# A minibinder for a Salmonella enterica putative phage-like protein

Target sequence: MGTAFINLLEVNEIWITEGIFNALSLCQAGLPAVATLSSNNYPLAALDTLAKELGEKPRPRLVWAFDGDKAGTKHTLAFAARSDAAGWKTRAAQR

Starting binder, 78 residues: QRLRAAHARTNEEALRRLREGVEEALREGENLEIILFTSGGPRALRDFEREAREIIEEAERRGIDVVVVHLFTLAALQ

The two are predicted to dock like this:
């Protein structure tokens, strides 16, 4: 967690995708991104740990961008709403 | 539920760590959230993603939820 989150502690936004190649393409374009490999489950422990490591520092915006099929769109919207309720600046991106 | 992190030098090792995490989570009756770091070219990453998804889907059929938070190594981003 510590090594991985060092870079994530210094960014203004984090893109959260399901697929590895989507996250890779974003990273190669200069956008910090991670992949979940599943759109069904919210990464609660990882986000809680990030918030704890940030402490009083400004939190990055979370950009939820799962695959554009019906299930991915539904989970993108649900997880954006969930993270917003948890105090993150959030948005859902169309793919 | 516990967040795990596994840094692996090969995708085979990363998959082994994922399988080990799943088996431990099943024994403890817990869901799994795990951070994996992988590298390699497009073909190796495609193979890793396919195999990892199969492991995740099998674990979910066996009654646990799995979230993999996949991060790229610095070498993969350069």
């Amino acid at each position: 967690m510590g090594t991985a989150f060092i870079n994530l502690l210094e960014v203004n936004e984090i893109w959260i995708t399901e697929g590895i190649f989507n996250a890779l393409s974003l990273c190669q374009a200069g956008l910090p991104a991670v992949a979940t490999l599943s759109s069904n489950n919210y990464p609660l422990a990882a986000l809680d740990t990030l918030a704890k490591e940030l402490g009083e520092k400004p939190r990055p915006r979370l950009v939820w961008a799962f695959d554009g099929d019906k299930a991915g769109t539904k989970h993108t919207l649900a997880f954006a709403a969930r993270s917003d309720a948890a105090g993150w600046k959030t948005r859902a991106a169309q793919r | 539920q516990r967040l795990r992190a596994a840094h692996a030098r090969t995708n085979e090792e990363a998959l082994r760590r994922l399988r080990e995490g799943v088996e431990e989570a099943l024994r403890e009756g817990e869901n799994l959230e795990i951070i994996l770091f992988t590298s390699g070219g497009p073909r190796a990453l495609r193979d890793f993603e396919r195999e990892a998804r199969e492991i995740i889907e099998e674990a979910e059929r066996r009654g646990i939820d799995v979230v993999v938070v996949h991060l790229f190594t610095l070498a993969a981003l350069q």

The site on the target includes a helical patch around Ile20, Phe21 and Leu24, a strand at Val34 and Ala35, a loop from Thr36 to Pro43, and the following helix, which carries Ala45 and Ala46. All structures and binding effects here come from computation rather than measurement.

Each step alters the parent, the best design so far. Substituted residues belong to the binder, and the residues they touch belong to the target.

## The binder's strands and second helix

What happens when E33F and V68W are made together? Glu33, on strand 2, lies against Pro43, Ala45 and Ala46 and hydrogen-bonds to the backbone from Leu44 to Ala46. Val68, on strand 3, touches Leu37 and pairs backbones with Thr36. The modelled interface deteriorates sharply, so both are dropped. The variant cannot be placed reliably; lost hydrogen bonds or aromatic bulk could be responsible.

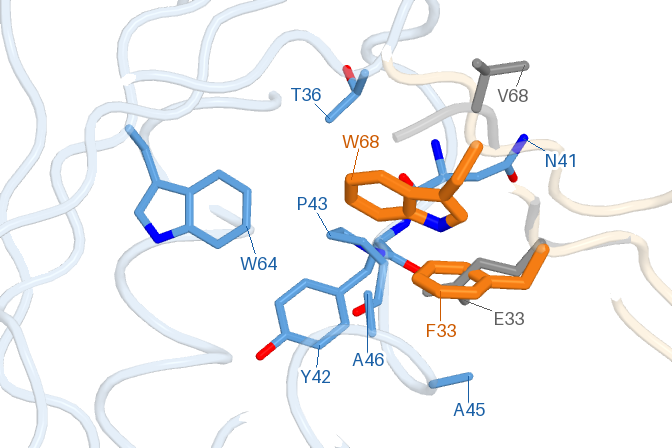
E33F and V68W laid onto the parent's pose near Thr36, Pro43 and Ala45, with old side chains gray, new ones orange and target residues blue. Only one of the repeated predictions is pictured each time, with dashes for its possible hydrogen bonds; the text counts only contacts that most of the models share.

How do F48Y and L74P fare? Phe48, on helix 2, rests on Ile20, while the loop residue Leu74 grazes Asn7. The modelled interaction gets stronger, and both pass into the new parent. Tyr48 and Pro74 keep those contacts. The binder's Ile35 gains the target's Phe5, although Val68 loses its bond to Thr36. Proline may stiffen the loop, but neither substitution can be credited alone.

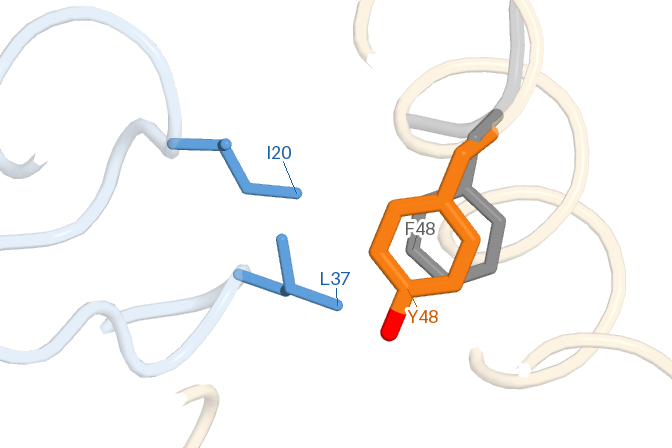
F48Y beside the target's Ile20 and Leu37.

What about L3V with E33D? Leu3, on strand 1, covers Ala45, Ala46 and Thr49, and Glu33 bonds to the backbone of those alanines. A large deterioration of the modelled interface rules the pair out. Both new residues touch only Ala45, and the hydrogen bonds from position 33 vanish, probably because the shorter side chain cannot reach.

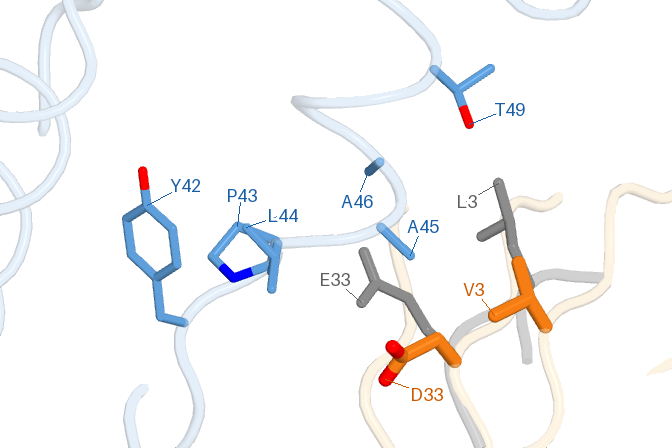
L3V and E33D near the target's Pro43, Ala45, Ala46 and Thr49.

## Around the target's Phe21

What does P42E do? Pro42 sits in a loop and just brushes Leu24. The modelled interaction gets weaker, and proline stays. Glu42 makes fuller contact with Leu24, but a charge suits that nonpolar neighbour poorly, and the loop may miss proline's rigidity.

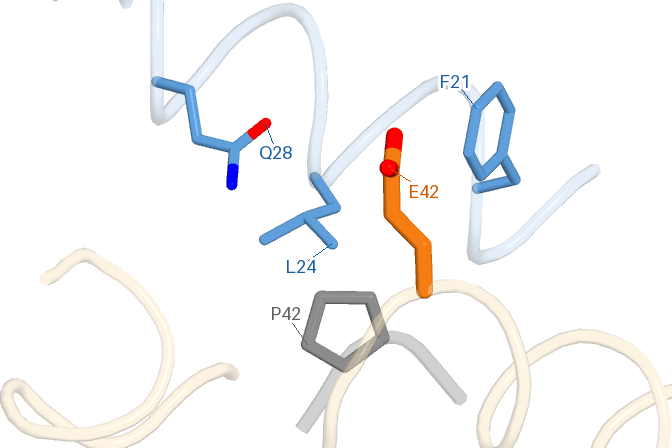
P42E near the target's Phe21, Leu24 and Gln28.

Where do L45I and D65N lead? Leu45, on helix 2, lies against Ile20 and Phe21; Asp65, in a loop, touches Asn41. The modelled interface deteriorates, and neither is kept. Ile45 adds Leu24, but the binder's Arg46 leaves Phe21, Glu49 stops packing against Ile20, and Asn65 only skims Asn41. Isoleucine's branching may shift the helix, though either substitution could be at fault.

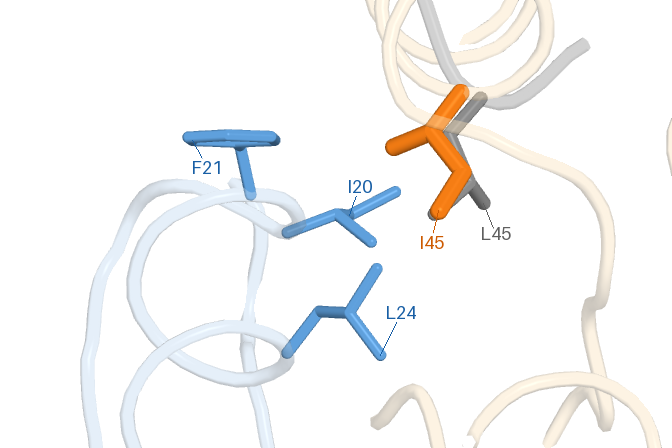
L45I with the target's Ile20, Phe21 and Leu24.

And L45H on its own? It replaces the same leucine against Ile20 and Phe21. The parent stands, because the modelled interaction weakens. His45 holds no lasting contact with the target, suggesting that a polar ring fits this hydrophobic patch poorly.

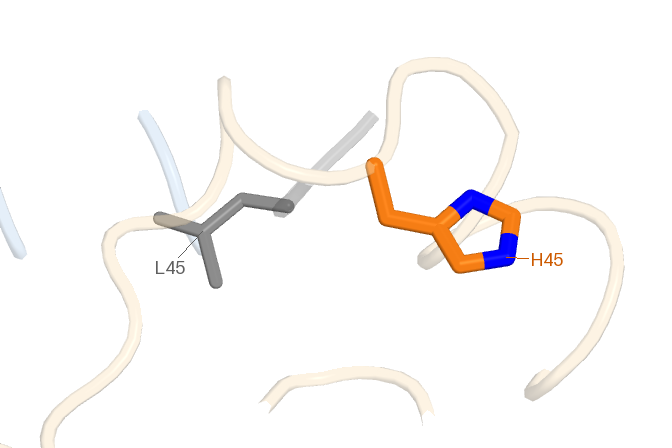
L45H, with the old binder laid onto the new pose and no target residue near enough to draw.

## Strand 2 and the middle of helix 2

What does E33D do by itself? Glu33 touches Pro43 and bonds to the backbone of Ala45 and Ala46. The modelled interface deteriorates greatly, and glutamate remains. Asp33 keeps only a contact with Ala45. Backbone NH groups at the start of a helix welcome a carboxylate, and aspartate appears too short to deliver one. This substitution could by itself explain the result with L3V.

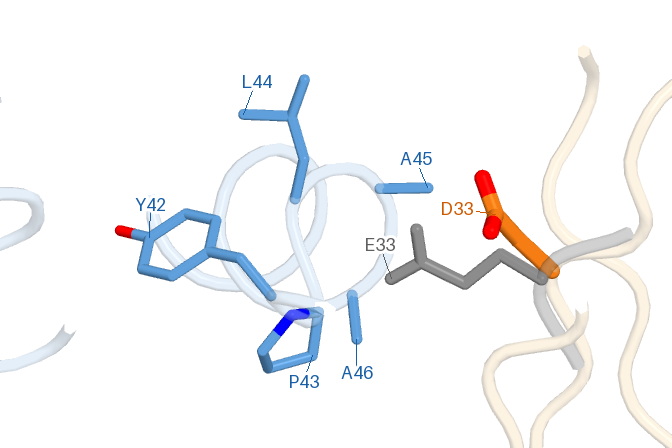
E33D beside the target's Pro43 through Ala46.

How does the same shortening play out in E49D? Glu49, on helix 2, leans on Ile20. Here the modelled interaction gets weaker, and the substitution is discarded. Asp49 still touches Ile20, so the contacts explain little; aspartate's shorter reach or lower helix propensity may matter.

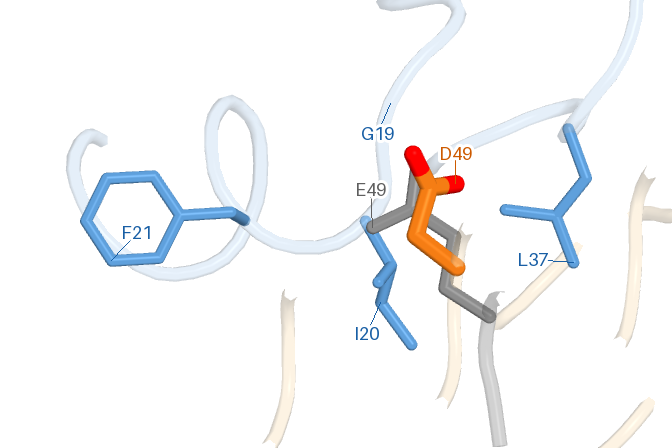
E49D near the target's Gly19, Ile20, Phe21 and Leu37.

What comes of F37V? Phe37, on strand 2, rests against Asn7. The modelled interface improves, and this variant becomes the parent. Val37 touches Ala4 instead, and the binder's Pro74 settles against Asn7, although Leu3 loses Ala46 and Val66 loses a backbone bond to Asn41. Valine suits strands and may leave more room for the target's N-terminal loop.

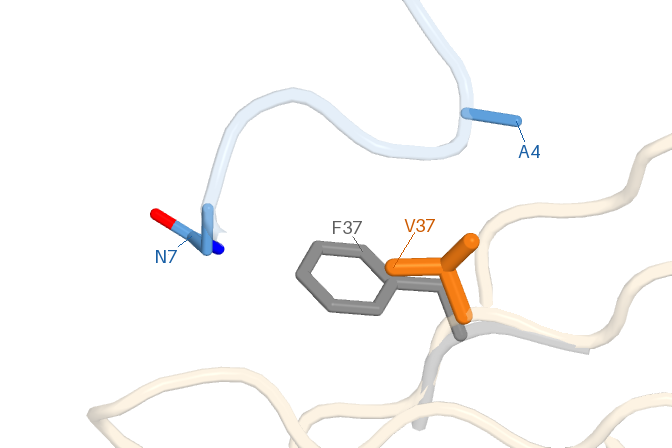
F37V with the target's Ala4 and Asn7.

What follows from E33A? It removes the carboxylate that bonds to the backbone of Ala45 and Ala46. The modelled interaction gets much weaker, so Glu33 is retained. No dependable pose emerges. Since alanine adds no bulk, the likely cause is loss of the glutamate's anchoring contacts.

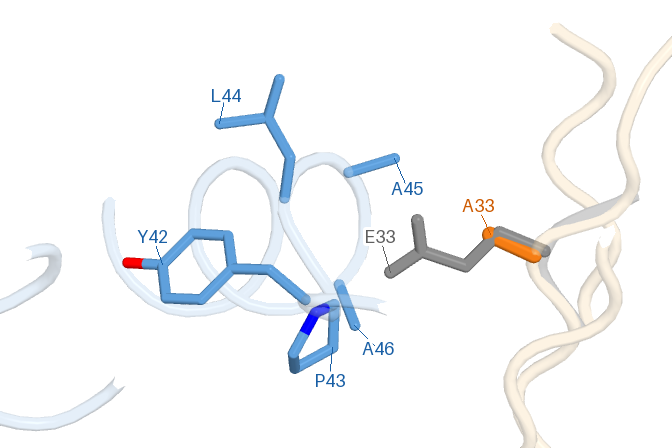
E33A laid onto the parent's pose near the target's Pro43 through Ala46.

## Facing the target's Ile20 and Leu37

How does V68A turn out? Val68 sits against Leu37. The modelled interface deteriorates, and valine stays. Ala68 still touches Leu37, but the binder's His70 no longer packs against Ala35, and small gains elsewhere do not compensate. Alanine probably fills the space less well and supports the strand less firmly.

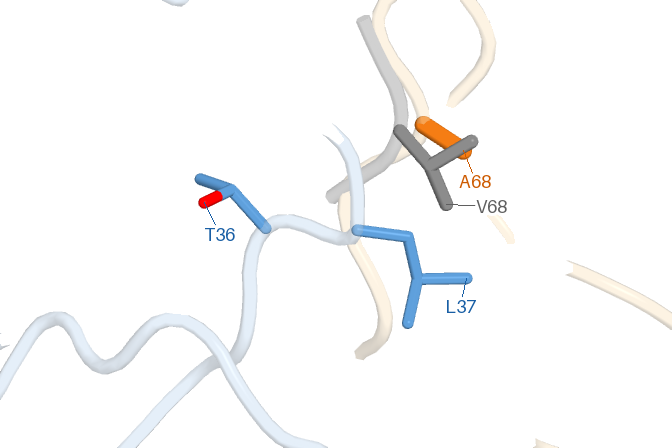
V68A beside the target's Thr36 and Leu37.

What is the effect of F72L? Phe72, on strand 3, spans Ile20, Ala23 and Leu24. With leucine the modelled interaction weakens, leaving the parent in place. Leu72 reaches only Leu24, which suggests that the broad ring is needed to cover this nonpolar surface.

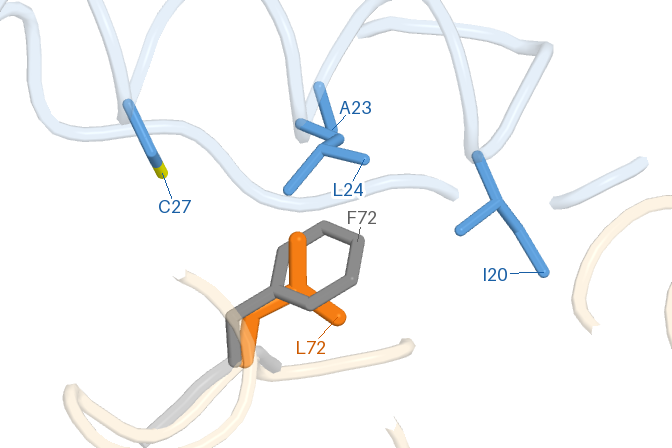
F72L among the target's Ile20, Ala23, Leu24 and Cys27.

What do R46L and D65K bring? Arg46, on helix 2, lies against Phe21, and Asp65 against Asn41. The modelled interface is essentially unchanged, and the pair is not adopted. Leu46 and Lys65 keep the same partners. Charge seems to matter little at these positions, unless opposite effects cancel.

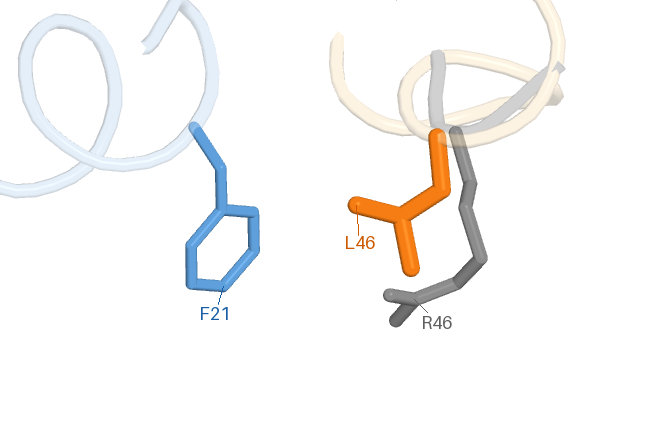
R46L next to the target's Phe21.

How about E49Q with V66A? In this parent, Glu49 touches Ile20 and hydrogen-bonds to its backbone, while Val66, on strand 3, grazes Ser38 and Asn41. The modelled interaction holds about level, so the parent continues. Gln49 preserves both interactions, and Ala66 skims Asn41. The binder's Arg53 loses its salt bridge to Glu18 but gains contact with Leu37. Taken with E49D, this hints that length matters more than charge at position 49.

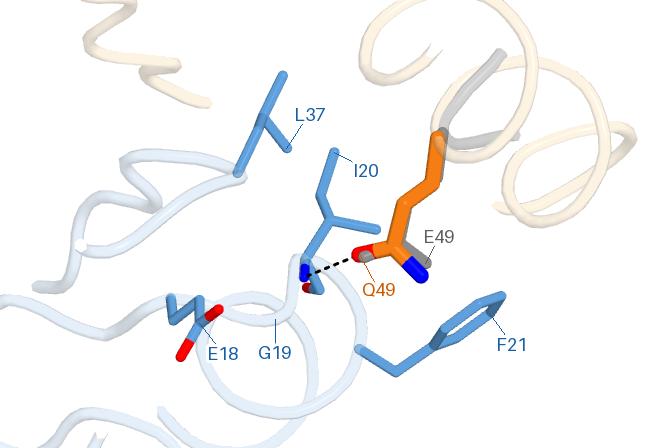
E49Q near the target's Glu18, Ile20, Phe21 and Leu37.

What happens when E33F accompanies H70R? Glu33 bonds to the backbone of Ala45 and Ala46; His70, on strand 3, touches Ile20 and Ala35 and pairs backbones with the latter. The modelled interface deteriorates, and both are set aside. The binder adopts another pose, with Phe33 making no persistent contact and Arg70 touching Leu8 while keeping the backbone pairing. Losing Glu33 is a plausible cause, but arginine's share is unknown.

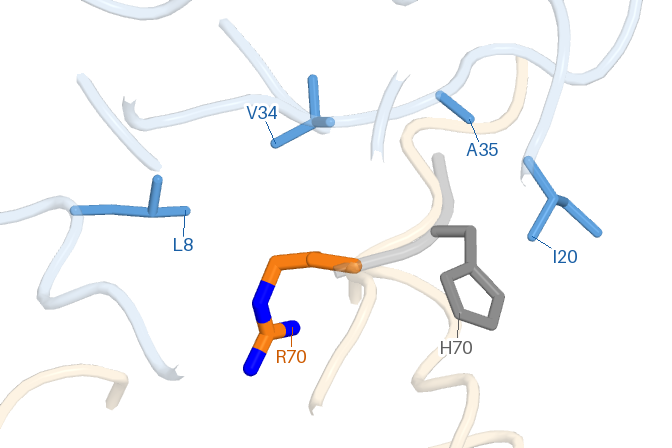
H70R with the target's Leu8, Ile20, Val34 and Ala35.

## Strand 3 and the target's N-terminal loop

What does V69I change? Val69, on strand 3, touches Val34 and Ala46. The modelled interaction gets stronger, making this the parent. Ile69 keeps Val34 and trades Ala46 for Pro43. The binder's Arg53 gains a salt bridge to the target's Asp67, and Val66 regains its backbone bond to Asn41. The extra carbon may seat the strand more snugly while preserving the branching that strands favor.

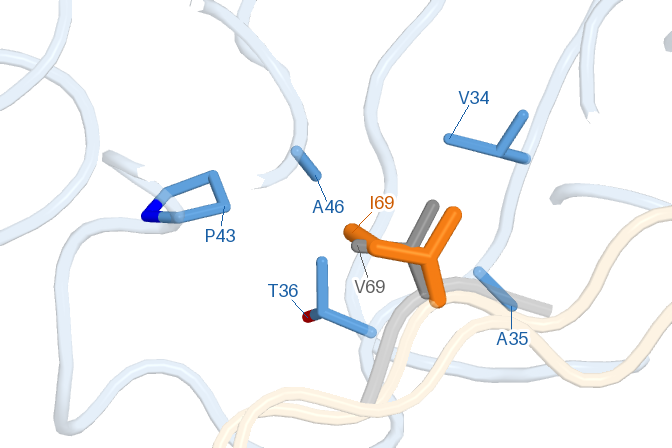
V69I near the target's Val34, Pro43 and Ala46.

How do R4N and P74L fare together? Arg4, on strand 1, brushes Met1, and Pro74 rests on Asn7. The modelled interface deteriorates markedly, and neither is carried forward. Asn4 has no stable partner, and Leu74 meets Gly2 and Thr3 instead. The binder's Ile35 loses Phe5, Tyr48 loses Leu37, and Arg53 loses Asp67. Proline may help organize this region, but it is never tested alone.

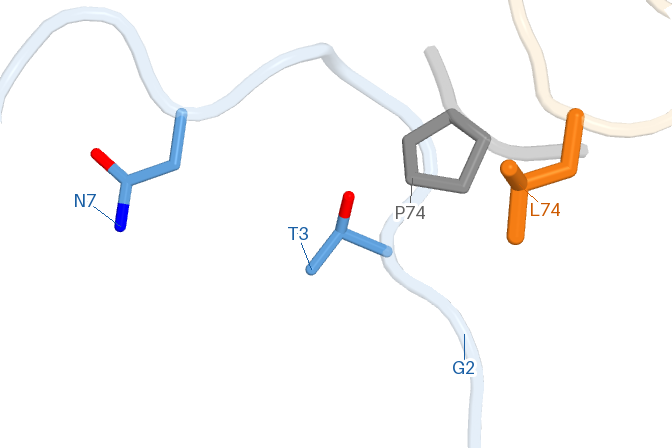
P74L near the target's Gly2, Thr3 and Asn7.

## The interface as a whole

The best design carries F37V, F48Y, V69I and L74P. Its modelled interaction is far stronger than the starting design's, and its interface is predicted with confidence.

Final sequence: QRLRAAHARTNEEALRRLREGVEEALREGENLEIILVTSGGPRALRDYEREAREIIEEAERRGIDVVVIHLFTPAALQ

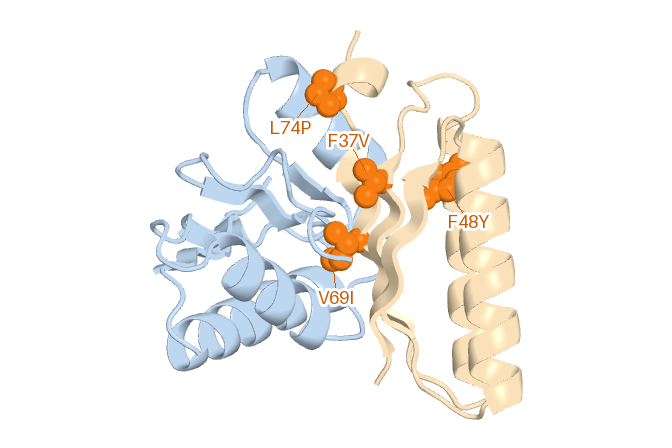
The final complex, with the target pale blue, the binder pale orange and side chains that differ from the start as orange spheres.

Above all, the predictions favor glutamate at binder position 33, long enough to hydrogen-bond to the backbone of the target's Ala45 and Ala46. They also favor a strand paired with the target's Ala35 through His70, with branched, nonpolar Val68 against Leu37 and Ile69 against Val34 and Pro43.

The target's hydrophobic patch around Ile20 is best served in the models by binder Leu45 and Phe72, with a long polar side chain at 49. Near the target's N-terminal loop, valine is preferred to phenylalanine at 37. Tyr48 and Pro74 are supported as a pair, while charge at 46 and 65 appears flexible.

The predictions argue against replacing the binder's Glu33, shrinking positions 49, 68 or 72, and placing glutamate at 42 or histidine at 45.